Designing an antibody Fv against a plasmid stabilization system protein

The starting design is an antibody Fv with no reliably predicted position on its target, a plasmid stabilization system protein from Oscillospiraceae. Every structure here is computed, and every binding outcome is inferred from those structures rather than measured.

Target sequence: MDYRIRYLPVSRQNLDDILKYFSGFYPGTLLRFVMDQRQCIDNLRTQPLMYSVYADFPVYRHIPVGDYIVFYVVNESNRTVEIHRILNGKQNVQSILDKDIV

Starting design: VH: EVQLVESGGGLVQPGGSLRLSCAASGFTYSVYNNHWVRQAPGKGLEWVAYINEIGGAKYYADSVKGRFTISADTSKNTAYLQMNSLRAEDTAVYYCARLDIQFDFDEDFPTFKTYWGQGTLVTVSS VL: DIQMTQSPSSLSASVGDRVTITCRASQSDDDLYAWYQQKPGKAPKLLIYSISSDQSGVPSRFSGSRSGTDFTLTISSLQPEDFATYYCQQLVSFPWTFGQGTKVEIK

Co-folded model of the target and the binder:
């Protein structure tokens, strides 16, 4: 039985902003990001634990996709992979994730 | 709803010029990547030119380089193809097209989409 | 430049037949390719991008696959509305070259 994928509202905004950003460049770059992101997320439907825990914030698991990092949590109670953030690895990731953990 | 409408085609003599327009409406993203693809009567598709309106990058097929200029006016949501020094082999239906990625949050995946106009005929003959 | 050599140039088949169309890329082991369907007098329509075929709004009978530099479009059970010309296109590098097209005719 496959896990469901659920983008939290802030991660939906993160992804939308990334797509708008790439839309301003060579379209091969956008296509590559979409395909890579899709492949990684499809893997989570059957293998939600395949990507490593993010050591600084171990509630999250993380997936590098190009210059971006997808942060997710596996919720076993409803068999859902929750996509919490999609951040550029050059951003202040720790500061952003600190705000999410209160 | 996204729509692309080409205009400016017609009959022109060899060595002449035409400017094609591609008017876009209904986009949810403020990004204008535009390209032109042409199809000679009874022939296959040939990519002609590309513009990224945000970064300003332009690319051309070798068969048109130096003769055609792609441009855009973001305030009018319109791209242009200026065609100079036209030759008989430039006779074709010219399609404008856009490559866009749309995210449908109900489907949980972004979707690659292409948008095409209906085409405008350019005939180059004496 | 990447050249796309498409085969066959035309084929005839019956409704229900399995149809395959192949494009060979002259170089590149990249999977950024597209397949298009074009009906007479109409603009092309995207069927498949990449070798993966999970496209919204495209019938499941259309699928793509790859073996090395050979890319294949398969129509598993040909329908009357599939009478059209099919093109491959590489999206790896400019110029974005198309294959020559394959005309599919229904017997």
């Amino acid at each position: 039985m496959d896990y469901r994928i659920r983008y939290l509202p802030v991660s939906r905004q993160n992804l939308d902003d990334i797509l708008k950003y790439f839309s301003g460049f060579y379209p091969g770059t956008l296509l590559r990001f979409v395909m890579d992101q899709r492949q990684c997320i499809d893997n989570l439907r059957t293998q939600p634990l395949m990507y490593s825990v993010y050591a600084d914030f171990p509630v999250y698991r993380h997936i590098p996709v190009g210059d971006y990092i997808v942060f997710y949590v596996v919720n076993e109670s409803n068999r859902t992979v929750e996509i919490h953030r999609i951040l550029n690895g050059k951003q202040n990731v720790q500061s952003i994730l600190d705000k999410d953990i209160v | 709803e996204v729509q692309l409408v080409e205009s400016g085609g017609g009959l022109v003599q060899p060595g002449g010029s035409l400017r094609l327009s591609c008017a876009a409406s209904g986009f949810t993203y403020s990004v204008y990547n535009n390209h032109w693809v042409r199809q000679a009567p009874g022939k296959g598709l040939e990519w002609v030119a590309y513009i990224n309106e945000i970064g300003g990058a332009k690319y051309y097929a070798d068969s048109v380089k130096g003769r055609f200029t792609i441009s855009a006016d973001t305030s009018k949501n319109t791209a242009y193809l200026q065609m100079n020094s036209l030759r008989a082999e430039d006779t074709a239906v010219y399609y404008c097209a856009r490559l866009d990625i749309q995210f449908d949050f109900d489907e949980d995946f972004p979707t690659f989409k292409t948008y095409w106009g209906q085409g405008t005929l350019v005939t180059v003959s004496s | 430049d990447i050249q796309m050599t498409q085969s066959p140039s035309s084929l005839s088949a019956s409704v229900g037949d399995r149809v395959t169309i192949t494009c060979r890329a002259s170089q590149s082991d990249d999977d950024l390719y597209a397949w298009y369907q074009q009906k007479p007098g109409k603009a092309p329509k995207l069927l498949i991008y990449s070798i993966s075929s999970d496209q919204s709004g495209v019938p499941s009978r259309f699928s793509g696959s790859r073996s090395g530099t050979d890319f294949t479009l398969t129509i598993s059970s040909l329908q009357p509305e599939d009478f059209a010309t099919y093109y491959c296109q590489q999206l790896v590098s400019f110029p974005w070259t198309f294959g020559q097209g394959t005309k599919v005719e229904i017997k």

Binder residues are marked HC for the heavy chain or LC for the light chain, and unmarked residues belong to the target. Numbering is sequential along each chain. Each step alters the parent sequence, meaning the best design so far.

Step 1. The outcome of HC P110Y is a predicted gain in binding. The Fv now takes a defined pose, with the new CDR-H3 tyrosine lying against target L19, V34, Q37 and R38 and hydrogen bonding to Q37. Unlike proline, tyrosine offers a broad ring and a polar tip, which probably suit this mixed helical surface. Removing proline may also free the loop's backbone. The change is carried forward.

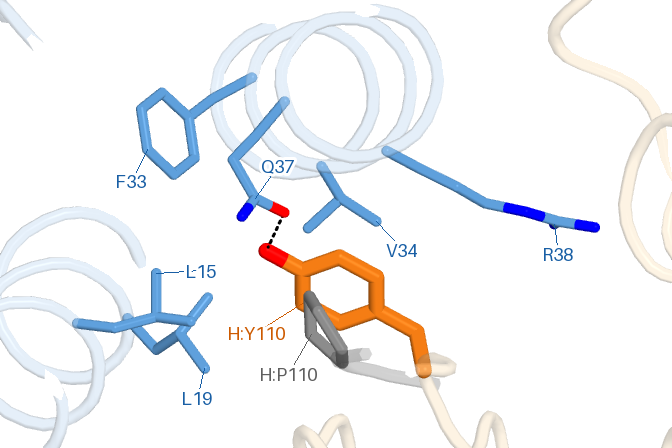
HC P110Y among target L15, L19, F33, V34, Q37 and R38, with the old side chain gray, the new one orange and target residues blue. Only one of the repeated predictions is pictured each time, with dashes for its possible hydrogen bonds; the text counts only contacts that most of the models share.

Step 2. With HC I54V/F105G in place, the binder is predicted to bind less well. In the parent sequence, HC I54 rests on target G24, and HC F105 covers Y7, R12 and L15. The variant has no dependable pose. Losing a whole ring and loosening CDR-H3 with glycine seems costlier than trimming one carbon from isoleucine, but the two effects are not separated. Both changes are dropped.

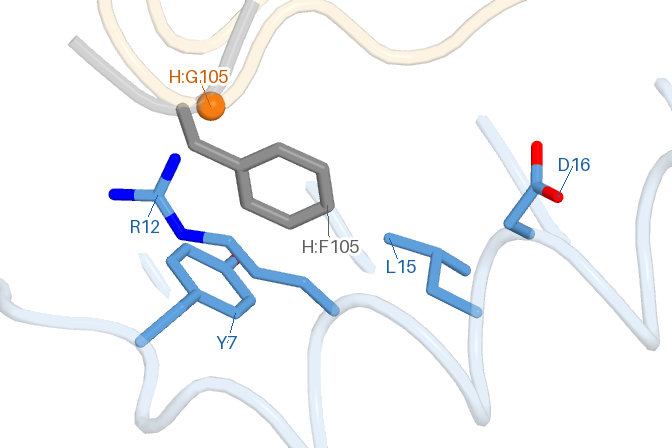
HC F105G beside target Y7, R12, L15 and D16.

Step 3. If LC L32I/S50T is applied, binding is expected to stay flat. LC L32 lies against target L31 and M35, whereas isoleucine keeps L31 and exchanges M35 for G28. Threonine at LC 50 gives up the serine's faint contact with M35. One small nonpolar patch apparently substitutes for another, and the parent sequence stands.

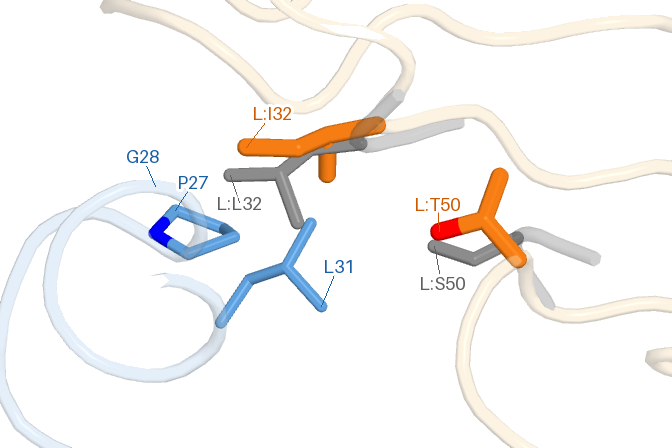
LC L32I/S50T near target P27, G28 and L31, with the old binder laid onto the new pose.

Step 4. Combining HC F103L with LC S50K seems to hurt predicted binding badly. Beforehand, HC F103 sits against target Y7 and L15, and LC S50 grazes M35. Afterward, the Fv cannot be placed with confidence. Leucine may fill the ring's space poorly, or lysine may be unwelcome beside a target helix bearing R32 and R38. Neither can be blamed alone, and neither is kept.

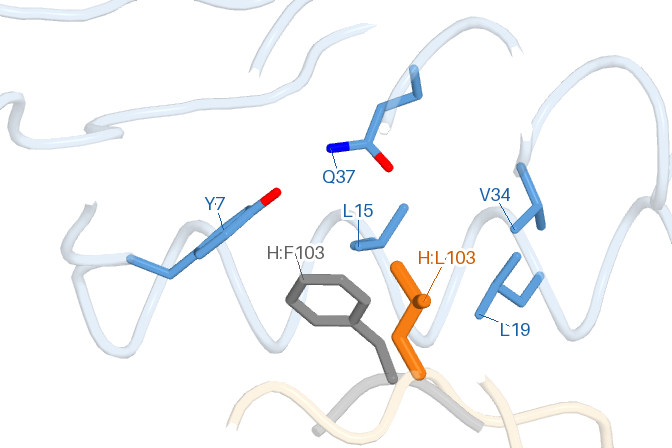
HC F103L with target Y7, L15, L19, V34 and Q37.

Step 5. The outcome of LC V92N is no real change in predicted binding. This CDR-L3 valine makes no consistent target contact, and asparagine only brushes target R32. An amide at the rim probably gains little over its interactions with water. The parent sequence keeps valine.

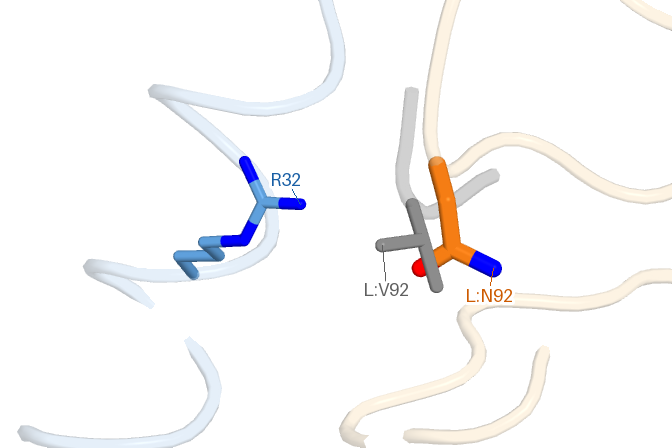
LC V92N beside target R32.

Step 6. With HC I54S/F105I and LC L32E in place, modelled binding is worse. No trustworthy pose remains to support the old contacts of HC 54 with target G24, HC 105 with Y7, R12 and L15, or LC 32 with L31 and M35. All three changes reduce nonpolar surface, and glutamate brings charge to a greasy patch, so any could contribute. The set is discarded.

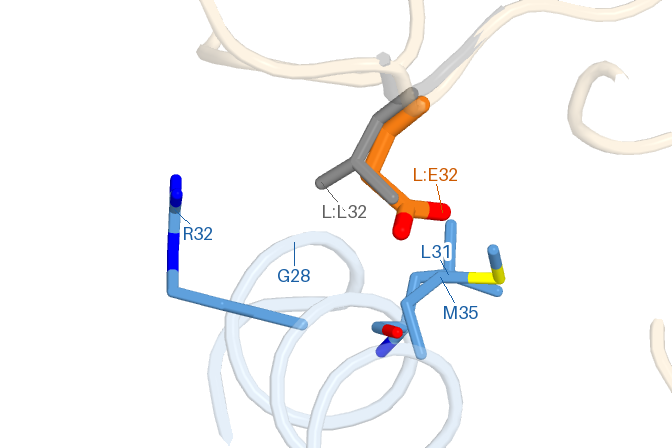
LC L32E near target G28, L31, R32 and M35, with the variant laid onto the earlier design's pose.

Step 7. If HC Y59W/F105L and LC Y49L are applied, predicted binding stays about level, although the pose shifts. Tryptophan at HC 59 keeps target Y26 and adds P27, while framework position LC 49 moves from L31 to M35. Leucine at HC 105 loses the ring's contacts with Y7, R12 and L15. Elsewhere, HC F103 trades L15 for R12, HC L99 gains L31, HC F109 gains Y7, and HC Y110 loses V34 and its hydrogen bond to Q37. Gains and losses appear to cancel, and the parent sequence is retained.

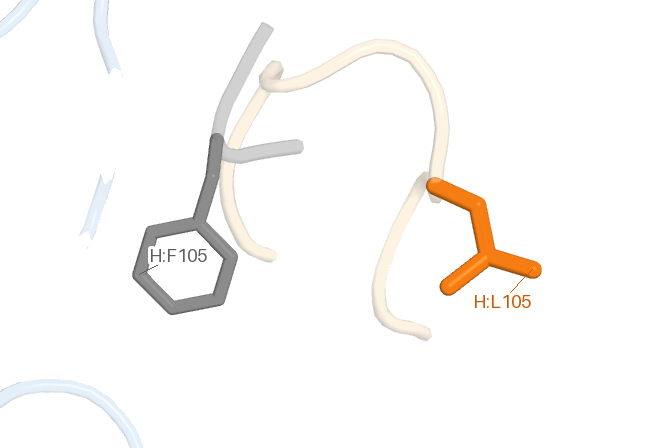
HC F105L, with the old binder laid onto the new pose and no target residue close enough to draw.

Step 8. Pairing HC F103Y with LC S52N seems to do little to predicted binding. Tyrosine meets target Y7 and L15 just as phenylalanine does, suggesting that the ring does the work and the hydroxyl adds little. LC 52 loses a marginal contact with R38, and LC Y49 comes away from L31. Neither change is adopted.

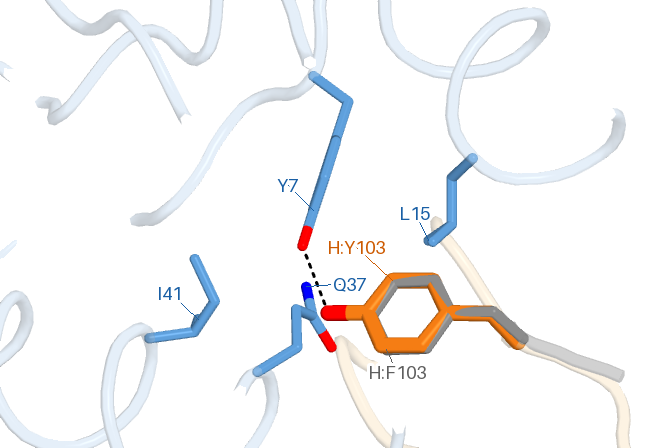
HC F103Y with target Y7, L15, Q37 and I41.

Step 9. The outcome of HC N52R/I54V with LC S50D is essentially unchanged predicted binding. HC N52 lies on target G24 and hydrogen bonds to the backbone of S23 and G24, whereas arginine leans on F25. Valine at HC 54 loses G24, aspartate at LC 50 still only skims M35, and LC Y49 loses L31. The contacts do not explain why these losses cost so little. The parent sequence stays.

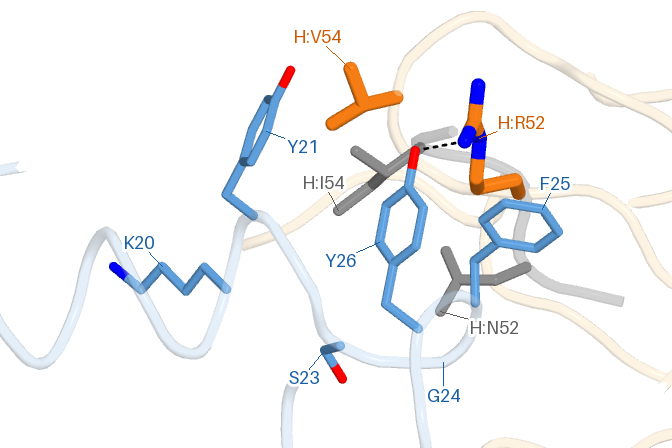
HC N52R/I54V beside target K20, Y21, S23, G24, F25 and Y26.

Step 10. With HC F112L in place, the binder is predicted to bind about as well as before. The phenylalanine only just reaches target L31 and V34, and leucine makes no lasting contact. Meanwhile, LC I51 settles against M35 and forms a hydrogen bond from its backbone to R38. The ring seems dispensable in this pose, but the change offers no advantage and is left behind.

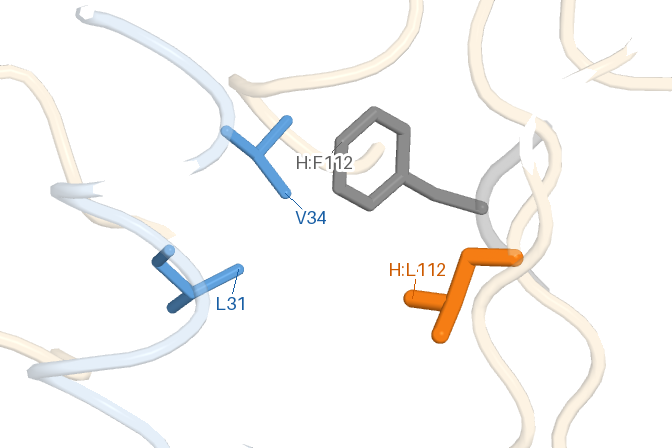
HC F112L near target L31 and V34.

Step 11. If HC F112I and LC L32Y/S50I are applied, binding is expected to hold steady. Isoleucine at HC 112 loses target V34 and retains a slight touch on L31. Tyrosine at LC 32 adds target R32 to the existing L31 and M35, while LC 50 goes from grazing M35 to resting on L31. Extra contact along this helix evidently need not improve the prediction, and the changes are not kept.

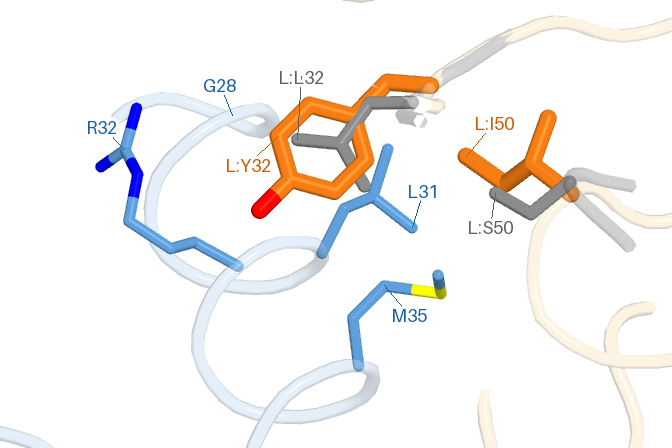
LC L32Y/S50I with target G28, L31, R32 and M35.

Step 12. The HC F105Y change seems to make no real difference to predicted binding. Tyrosine preserves the packing against target Y7, R12 and L15, extends it to D16, and hydrogen bonds to D16 and the backbone of R12. These bonds may merely repay the cost of taking polar groups out of water. Phenylalanine remains in the parent sequence.

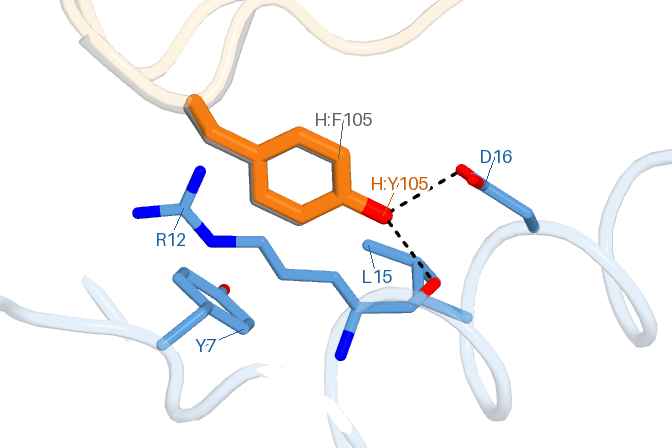
HC F105Y among target Y7, R12, L15 and D16.

Step 13. The outcome of LC W96L is no appreciable shift in computed binding. Both side chains sit against target P27, so this CDR-L3 contact apparently does not require a large aromatic ring. Leucine is tolerated but not carried forward.

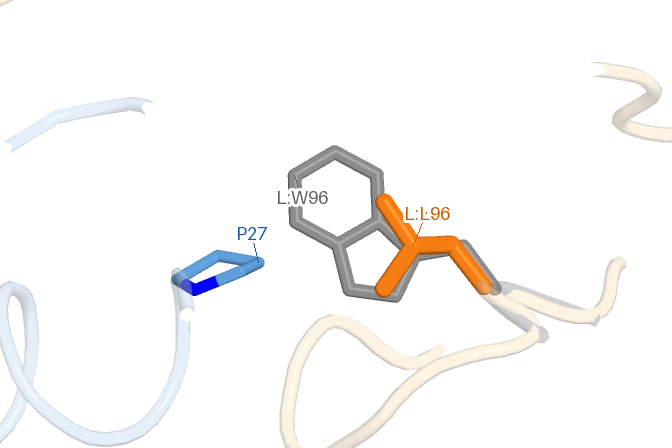
LC W96L beside target P27, with the old binder laid onto the new pose.

Step 14. With HC Y32R/F109D in place, the binder is predicted to bind better. HC F109 has no stable target contact, but aspartate there forms a salt bridge with target R38. HC 32 has no regular partner on the target either before or after. HC I101 also gains L31, while HC N52 loses its hydrogen bond to the G24 backbone. The new charge pair is the likeliest explanation, though it is not tested alone. Both changes enter the parent sequence.

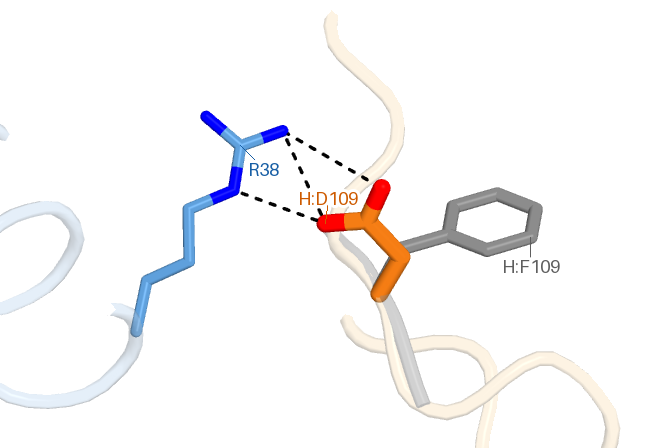
HC F109D beside target R38.

Step 15. If HC I54T and LC Y49H/F94L are applied, predicted binding stays flat. HC 54 loses a faint contact with target S23, LC 49 leaves L31, and LC 94 leaves Y26 and P27. The hydrogen bond from HC N52 to the S23 backbone also goes, while the LC I51 backbone gains one to R38. The lost contacts may be secondary, or the new bond may compensate. The parent sequence is unchanged.

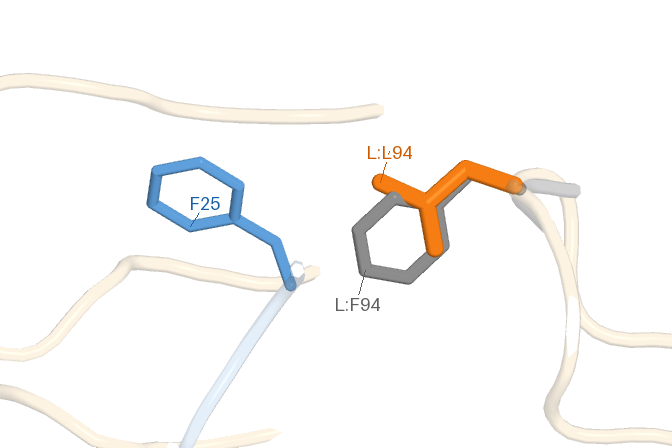
LC F94L near target F25, with the old binder laid onto the new pose.

Step 16. The HC F103W change seems to help predicted binding. Tryptophan keeps the phenylalanine's contacts with target Y7 and L15 and also reaches R12, while nearby HC F105 gains D16. Since tyrosine brings no evident gain in step 8, the benefit probably comes from the broader indole, a surface well suited to lying against arginine. The change is kept.

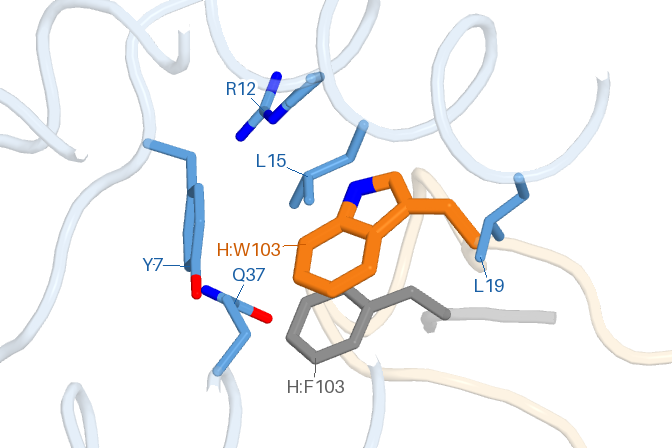
HC F103W with target Y7, R12, L15, L19 and Q37.

Step 17. The outcome of HC S30R/D108N with LC F94L is a large predicted gain in binding, accompanied by a shift in pose. HC S30 has no consistent contact, whereas the longer arginine forms a salt bridge with target D16 and lies along K20. HC D108 packs against Y7 and R12 and pairs with the charge of R12, but asparagine instead hydrogen bonds to Y7 and meets I41. LC 94 moves from Y26 and P27 to F25. HC N33 and HC Y50 now rest on G24, whose backbone hydrogen bonds to HC H35. In exchange, HC Y50 leaves P27, and HC N52 loses G24 and its bond to the S23 backbone. The new salt bridge may favor this seating, but no single change can take the credit. All three are kept.

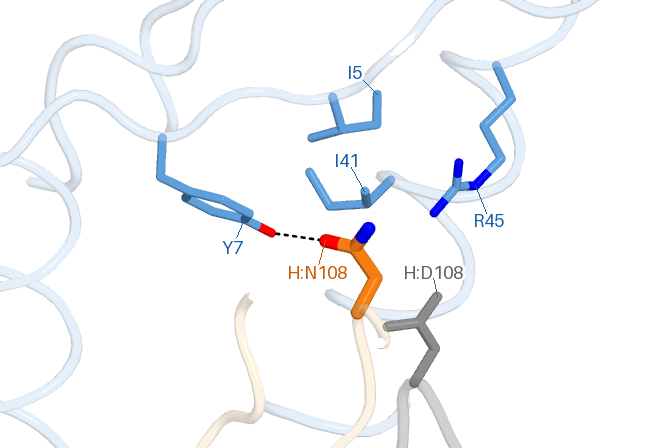
HC D108N near target I5, Y7, I41 and R45, with the old binder laid onto the new pose.

The best design overall carries HC S30R/Y32R/F103W/D108N/F109D/P110Y and LC F94L. Its interface is confidently modelled, and it is predicted to bind far better than the start.

Final design: VH: EVQLVESGGGLVQPGGSLRLSCAASGFTYRVRNNHWVRQAPGKGLEWVAYINEIGGAKYYADSVKGRFTISADTSKNTAYLQMNSLRAEDTAVYYCARLDIQWDFDENDYTFKTYWGQGTLVTVSS VL: DIQMTQSPSSLSASVGDRVTITCRASQSDDDLYAWYQQKPGKAPKLLIYSISSDQSGVPSRFSGSRSGTDFTLTISSLQPEDFATYYCQQLVSLPWTFGQGTKVEIK

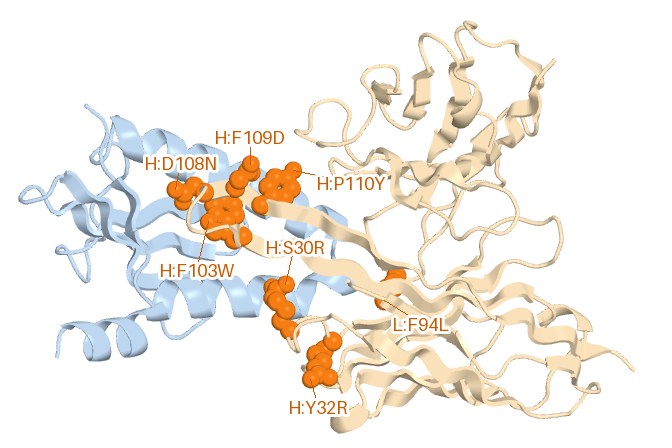
The whole final complex, with the target pale blue, the binder pale orange and side chains that differ from the start as orange spheres.

Against this target, the predictions favor an aromatic CDR-H3 spread across the helices and the strand residue Y7. The clearest evidence is for tyrosine at HC 110 and tryptophan at HC 103, each an improvement on its own. In the final pose, HC W103 hydrogen bonds to target Y7 and covers L15, V34, Q37 and R38, while HC Y110 lies on L31, V34 and M35. HC F105 covers Y7, R12 and L15, a role that tyrosine also fills in an earlier parent sequence. Hydrophobic support around target L31 comes from HC I101, HC F112, LC L32 and LC Y49.

Around this core, the predictions favor complementary charges and polar groups: arginine at HC 30 for target D16, aspartate at HC 109 for R38, and asparagine at HC 108 for Y7. Each arrives with other changes, so their individual value is less certain.

The combinations to avoid replace the ring at HC 103 or HC 105 while also trimming other nonpolar contacts or adding charge near target M35, although leucine at HC 105 is tolerated in one shifted pose. Changes confined to the light chain make little difference, and added contacts or hydrogen bonds do not by themselves ensure better predicted binding.